The target is NADH dehydrogenase from Synergistaceae.

Target sequence: MSVAVKICIGTYCHLRGAYNVLQLFQHEIEERDLHDKIEISGSFCMGHCENGVSVEVDGKIYSVSPESAREFFEGTILKRL

Starting minibinder sequence: NHNHNHNHLRYKLTFEPEAVEEMMAHGDAASLEPLREPVVMTSARDARRFLARVRRIRRANAKSPIVAAKLDTAIDFLERLVGMYEAMD

Backbone model:
């Protein structure tokens, strides 16, 4: 029913802006009233985020930056609704 | 906060099983066991409660640099999350 989005918040992802990605996703969810359609979670992982923040959407892992987070939300997360 | 419709961020936070097992291998496994369970937060109060729990576990593992470093990352994130919730209120 809902789309599961998990954001990695390990040491490297934290330094690369995991909080900022989360904040942007939450802003988009609130603006679009998608609280019941998108489940956001965070994972304190071992850190494997060489090129950005690791974001898992329904089991598939992507690399997302704060600068690309809106495009990712619109292009990947919204398409799974 | 003048709107009665509080659509606060709902976060489900977990530690990856592999991360918990690594910490348990280098720290006090009994104190770390609760980190296996996900925590759902919907308010600043929930976030402050979880932050306090993680801080207590961090103190119990102060002698392990590996555990301390991982929990310090979690603590810093949780401090920011508390701030985000408080700004919503």
């Amino acid at each position: 029913m809902s789309v599961a989005v998990k954001i990695c918040i390990g040491t490297y992802c934290h330094l690369r802006g995991a909080y900022n990605v989360l904040q942007l996703f939450q802003h988009e969810i609130e603006e679009r009233d998608l609280h019941d359609k998108i489940e956001i979670s965070g994972s304190f992982c071992m850190g494997h985020c060489e090129n950005g923040v690791s974001v898992e959407v329904d089991g598939k892992i992507y690399s997302v930056s704060p600068e690309s987070a809106r495009e990712f939300f619109e292009g990947t997360i919204l398409k799974r609704l | 906060n003048h709107n009665h419709n509080h659509n606060h961020l709902r976060y489900k936070l977990t530690f990856e099983p592999e991360a918990v097992e690594e910490m348990m291998a280098h720290g006090d496994a009994a104190s770390l066991e609760p980190l296996r369970e996900p925590v759902v937060m919907t308010s600043a109060r929930d976030a402050r409660r979880f932050l306090a729990r993680v801080r207590r576990i961090r103190r119990a593992n102060a002698k392990s640099p590996i555990v301390a470093a991982k929990l310090d990352t979690a603590i810093d994130f949780l401090e920011r999350l508390v701030g985000m919730y408080e700004a919503m209120d």

All structures, and all verdicts on whether a swap strengthened, weakened or preserved binding, were computed rather than measured.

## Variant 1: Tyr11 to Phe

Swapping tyrosine 11 to phenylalanine, in the binder's first strand, gave a variant predicted to bind far more tightly, and it became the best design so far. Tyrosine had rested against the target's Leu22 and Ile40. Phenylalanine kept both and also reached Ser41 and Gly42, suggesting that the ring settled in better without its polar hydroxyl. Elsewhere, binder Leu9 met target Ile40 and binder Met88 met target Gln26, while binder Arg10 lost its salt bridge to target Glu39.

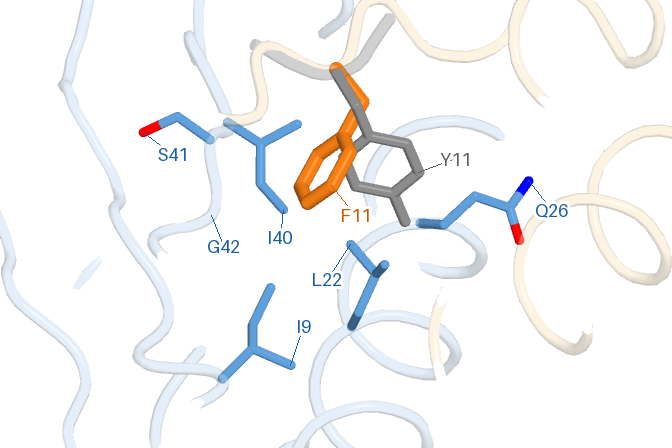
Tyrosine 11 (gray) to phenylalanine (orange), with target residues including Leu22, Ile40, Ser41 and Gly42 in blue. Each close-up shows one of several predicted models, with close polar atoms joined by dashes; the text follows the consensus of the predictions, so the two can differ.

## Variant 2: Phe77 to Tyr

Changing phenylalanine 77 to tyrosine, in the binder's fourth helix, was predicted to make it bind far more weakly. Phenylalanine had nestled among the target's Ile9, His14, Tyr19, Leu22 and Phe44. A hydroxyl may be costly to bury in this largely nonpolar patch, but the variant could not be placed reliably, so its contacts were uncertain.

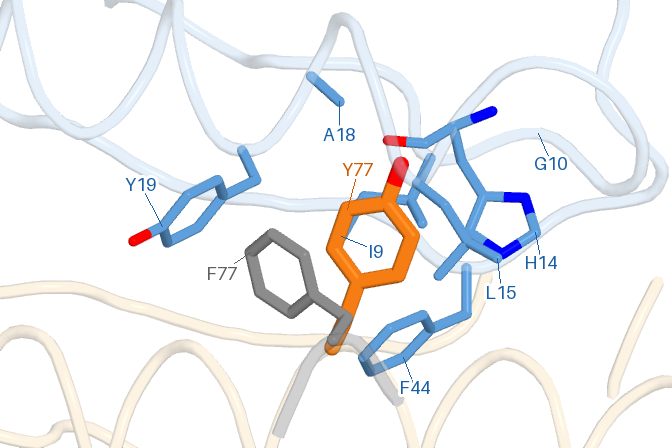
Phenylalanine 77 to tyrosine, with target Ile9, His14, Tyr19 and Phe44.

## Variant 3: Asn7 to His

With asparagine 7 changed to histidine in its opening loop, the binder was predicted to bind about as tightly as the best design so far, and the swap was dropped. Asparagine had only grazed target His35. Histidine lay more fully against it, apparently to little benefit.

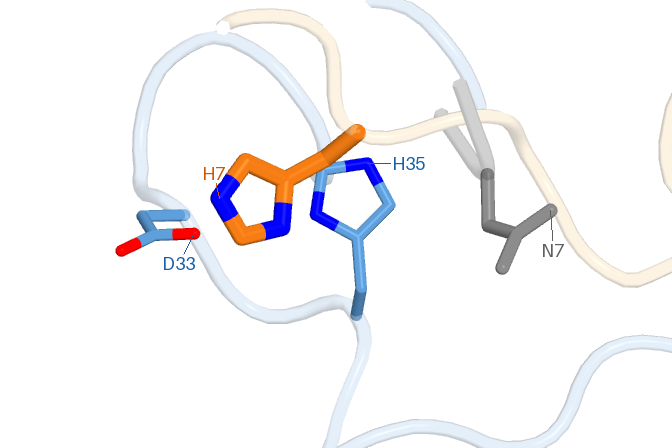
Asparagine 7 to histidine, with target Asp33 and His35 and the old binder overlaid on the new pose.

## Variant 4: Ala74 to Leu

The swap of alanine 74 to leucine, in the binder's fourth helix, left predicted binding about the same and was not kept. Both side chains touched target Phe44. The binder's strand adjusted, however: Leu13 traded target Phe44 for Ile9 and Ser43, and Lys12 lost its backbone hydrogen bond to target Ile40. The extra bulk seemed merely to redistribute contacts.

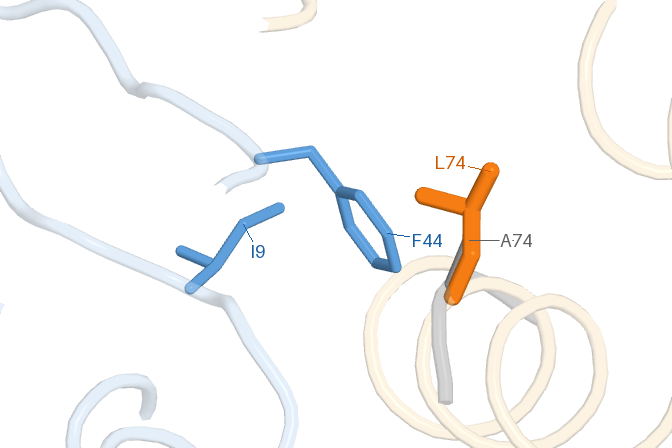
Alanine 74 to leucine, with target Ile9 and Phe44.

## Variant 5: Ala74 to Gly

Taking the same alanine 74 to glycine produced a binder predicted to bind more weakly. Lacking a side chain, glycine scarcely reached target Phe44, and binder Phe77 lost contact with that ring too. The position probably needed at least a methyl group to support this nonpolar cluster.

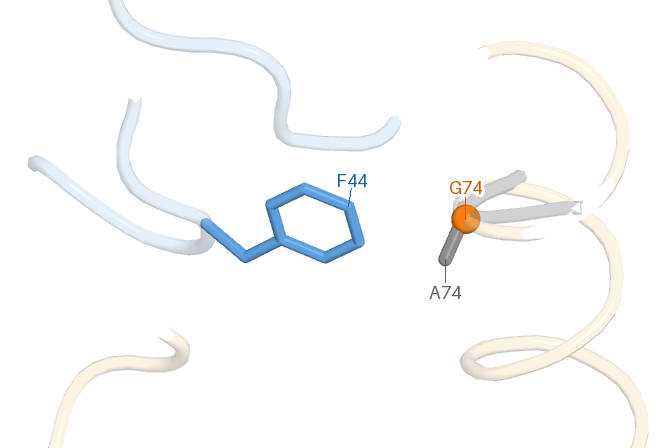
Alanine 74 to glycine, beside target Phe44.

## Variant 6: Ala19 to Val

A variant changing alanine 19 to valine, in the binder's first helix, was predicted to bind more tightly, and Val19 was carried forward alongside Phe11. Both residues lay against the target's Cys45 and Met46, but branched valine plausibly covered these sulfur-containing side chains better. Elsewhere, binder Asp76 gained contact with target Leu15, while hydrogen bonds to target Thr11, His14 and Tyr19 disappeared, so the contacts only partly explained the gain.

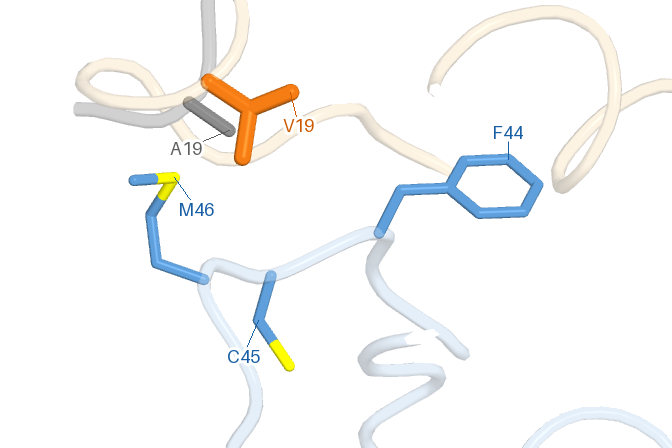
Alanine 19 to valine, with target Phe44, Cys45 and Met46.

## Variant 7: Arg80 to Lys

Predicted binding held steady when the binder's fourth helix had arginine 80 swapped to lysine, so arginine stayed. Each leaned on target Tyr19, suggesting that either long, positively charged side chain could serve beside this aromatic ring.

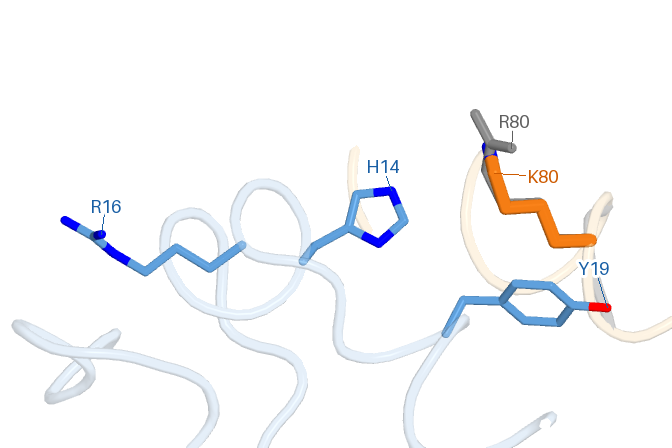
Arginine 80 to lysine, with target His14, Arg16 and Tyr19.

## Variant 8: Leu81 to Phe

After the swap of leucine 81 to phenylalanine, also in the fourth helix, the binder was predicted to bind far more weakly. Leucine had just brushed the target's Tyr19 and Leu22. Phenylalanine pressed against Leu22, but the binder's Leu9, Lys12 and Met88 lost their respective contacts with target Ile40, Ser41 and Gln26. The larger ring may have wedged the surrounding surfaces apart.

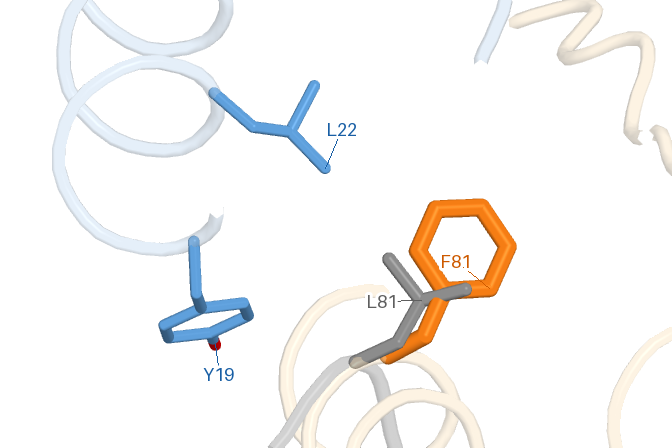
Leucine 81 to phenylalanine, with target Tyr19 and Leu22.

## Variant 9: Ala74 to Pro

Changing the binder's alanine 74 to proline made little difference to predicted binding, and alanine was retained. Proline often disrupts helices, but here it preserved the contact with target Phe44. Like alanine and leucine, it offered side-chain carbon to that ring, which may have been all the position required.

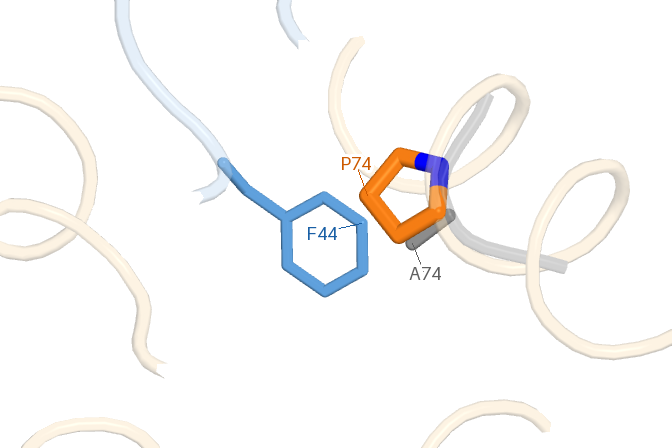
Alanine 74 to proline, beside target Phe44.

## Variant 10: Glu18 to Val

With glutamate 18 swapped to valine in its first helix, the binder was expected to bind about as tightly as before, and the best design so far stood. Neither residue did more than skim target Met46. Nearby, binder Glu16 lost its salt bridge to target Lys6 and some packing, perhaps offset by a new hydrogen bond between binder Thr14 and target Ser43.

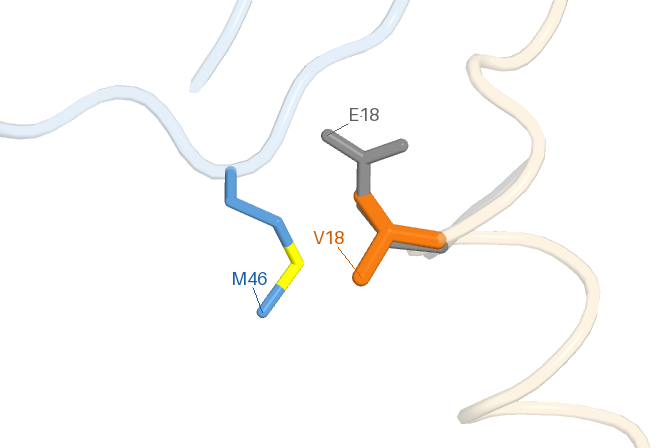
Glutamate 18 to valine, beside target Met46.

## Variant 11: Lys70 to Tyr

Swapping lysine 70 to tyrosine, in the binder's fourth helix, left computed binding essentially unchanged and was not adopted. Lysine had made glancing contact with target Met46, whereas tyrosine lay against target Thr11. Neither interaction appeared to contribute much.

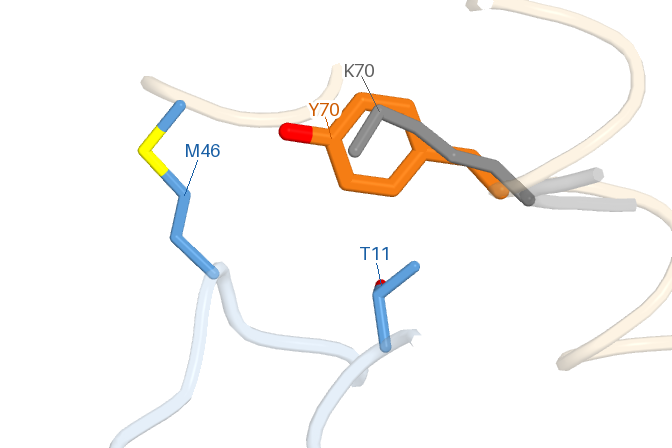
Lysine 70 to tyrosine, with target Thr11 and Met46.

## Variant 12: Glu18 to Phe

The variant taking the binder's glutamate 18 to phenylalanine was predicted to bind far more weakly. Where glutamate had hardly reached the target, the ring met Cys45 and Met46. Hydrogen bonds to target His14 and Tyr19 returned, but binder Glu16 stopped packing against target Phe44, and binder Asp76 left target Leu15. Since valine was tolerated, bulk seemed a likelier cause than lost charge, though the contacts did not explain so large a drop.

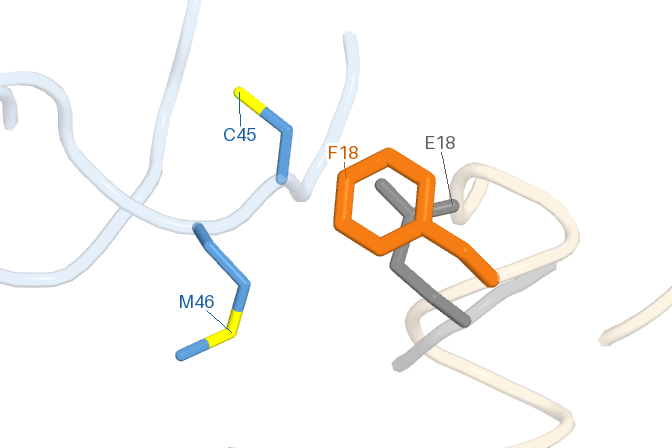
Glutamate 18 to phenylalanine, with target Cys45 and Met46.

## Variant 13: Phe77 to Asn

Changing phenylalanine 77 to asparagine yielded a binder expected to bind much more weakly. In the best design so far, the ring touched the target's Ile9, Leu15, Tyr19 and Phe44. Asparagine kept Leu15 and Phe44 and made a hydrogen bond to Tyr19 involving backbone, but no longer packed against Ile9 or Tyr19. Binder Glu16 and Ala74 also lost their hold on target Phe44. A small polar amide was probably a poor filling for this hydrophobic site.

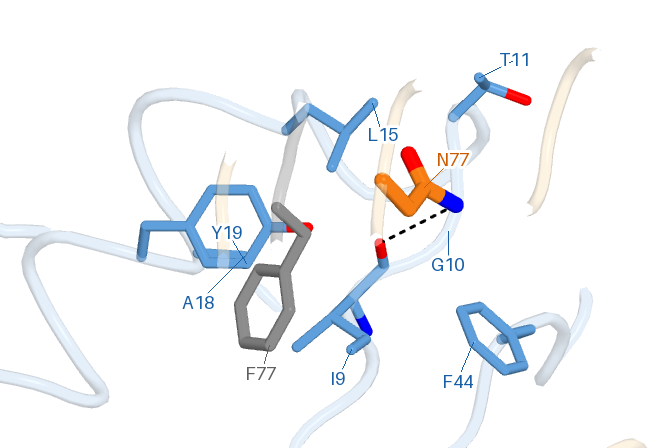
Phenylalanine 77 to asparagine, with target Ile9, Leu15, Tyr19 and Phe44.

## Variant 14: Phe77 to Tyr

The swap of phenylalanine 77 to tyrosine, now in a binder carrying Val19, was again predicted to weaken binding greatly. Tyrosine stayed against target Ile9 and Phe44 but lost Leu15 and Tyr19, and a new contact between binder Lys70 and target Met46 did not compensate. Together with asparagine, this suggested that the site accommodated polar groups poorly, even on an aromatic ring.

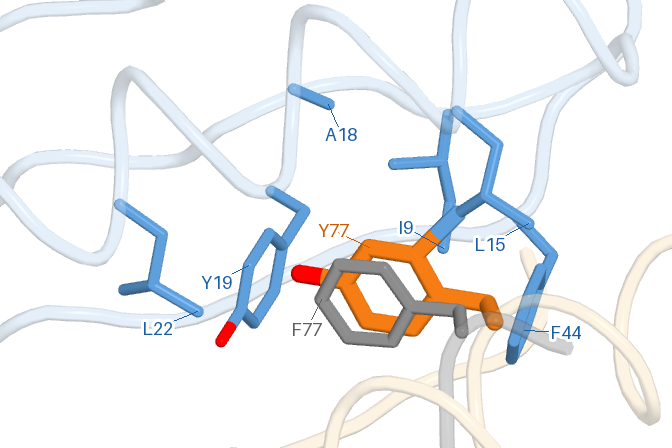
Phenylalanine 77 to tyrosine, with target Ile9, Leu15, Ala18, Tyr19, Leu22 and Phe44.

## Variant 15: Arg80 to Trp

With arginine 80 changed to tryptophan, the binder was predicted to bind more weakly. Tryptophan kept arginine's contact with target Tyr19 and added Leu22 and Gln23. However, binder Met84 lost target Tyr19 and Leu22, and binder Asp76 lost target Leu15. Unlike slender lysine, the broad ring seemed to gain its contacts at its neighbors' expense.

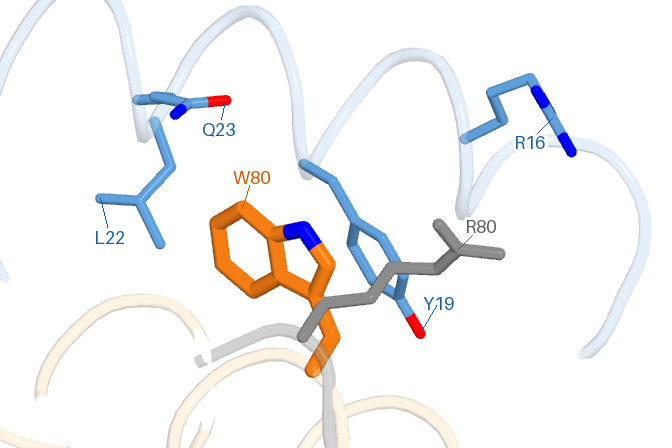
Arginine 80 to tryptophan, with target Tyr19, Leu22 and Gln23.

## Variant 16: Glu16 to Ile

Swapping glutamate 16 to isoleucine, in the loop after the binder's first strand, weakened predicted binding. Glutamate had formed a salt bridge with target Lys6 and a hydrogen bond with target Ser43, neither of which a hydrocarbon side chain can make. Isoleucine retained only the backbone hydrogen bond to target Phe44 and contact with Cys45. The combined loss of polar bonds and packing was the likely cause, as variant 10 had shed the salt bridge without evident cost.

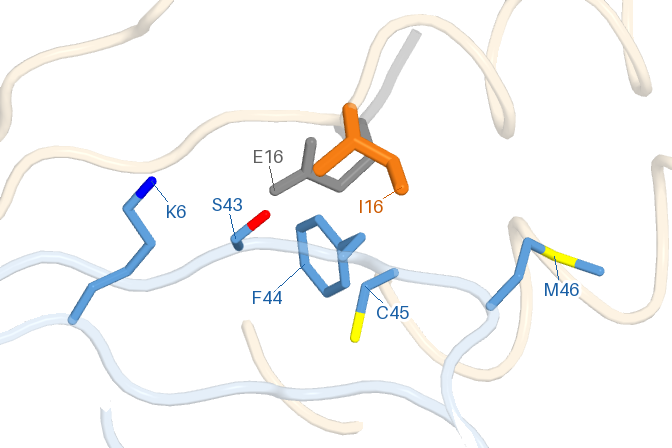
Glutamate 16 to isoleucine, with target Lys6, Ser43, Phe44 and Cys45.

## Variant 17: Phe11 to Tyr

Returning the binder's phenylalanine 11 to tyrosine gave a variant predicted to bind far more weakly. Tyrosine kept target Leu22 but lost Ile40, Ser41 and Gly42, and the contacts that binder Leu9 and Met88 had gained in variant 1 vanished. This supported the inference that the hydroxyl prevented a close fit.

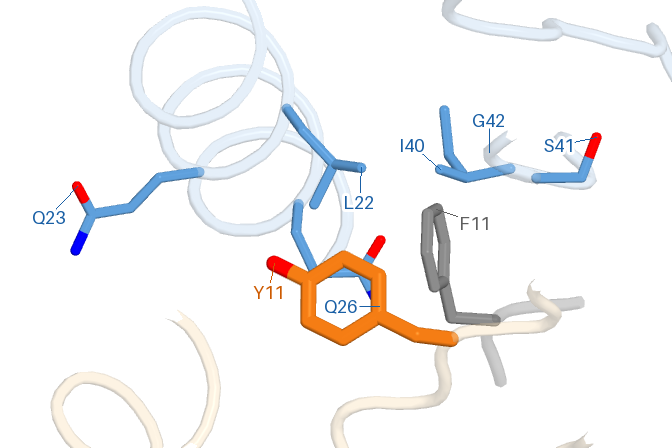
Phenylalanine 11 to tyrosine, with target Leu22, Ile40, Ser41 and Gly42.

## What the predictions favored

The best design overall carried tyrosine 11 to phenylalanine and alanine 19 to valine. It was predicted to bind far more tightly than the starting design, with a confidently modelled interface.

Final sequence: NHNHNHNHLRFKLTFEPEVVEEMMAHGDAASLEPLREPVVMTSARDARRFLARVRRIRRANAKSPIVAAKLDTAIDFLERLVGMYEAMD

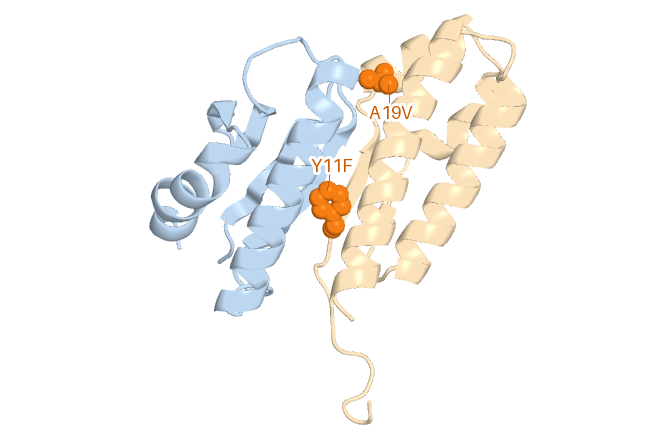
The final complex, with the target pale blue, the binder pale orange and the changed side chains as orange spheres.

The predictions favored a binder that paired its backbone, at Lys12, Thr14 and Glu16, with the target's strand from Ile40 to Phe44, while its fourth helix covered target Leu15, Tyr19, Leu22 and Gln26. Binder positions 11 and 77 did best with phenylalanine, a ring free of polar groups. Position 19 preferred valine to alanine against target Cys45 and Met46, and position 16 preferred glutamate to isoleucine beside target Lys6 and Ser43. Position 74 needed a nonpolar side chain against target Phe44, and position 80 suited flexible arginine or lysine beside target Tyr19.

The predictions disfavored tyrosine at binder position 11, tyrosine or asparagine at 77, glycine at 74, and the large aromatic rings tried at 18, 80 and 81. Each of those rings gained contacts of its own while others disappeared, so a swap was best judged across the whole interface.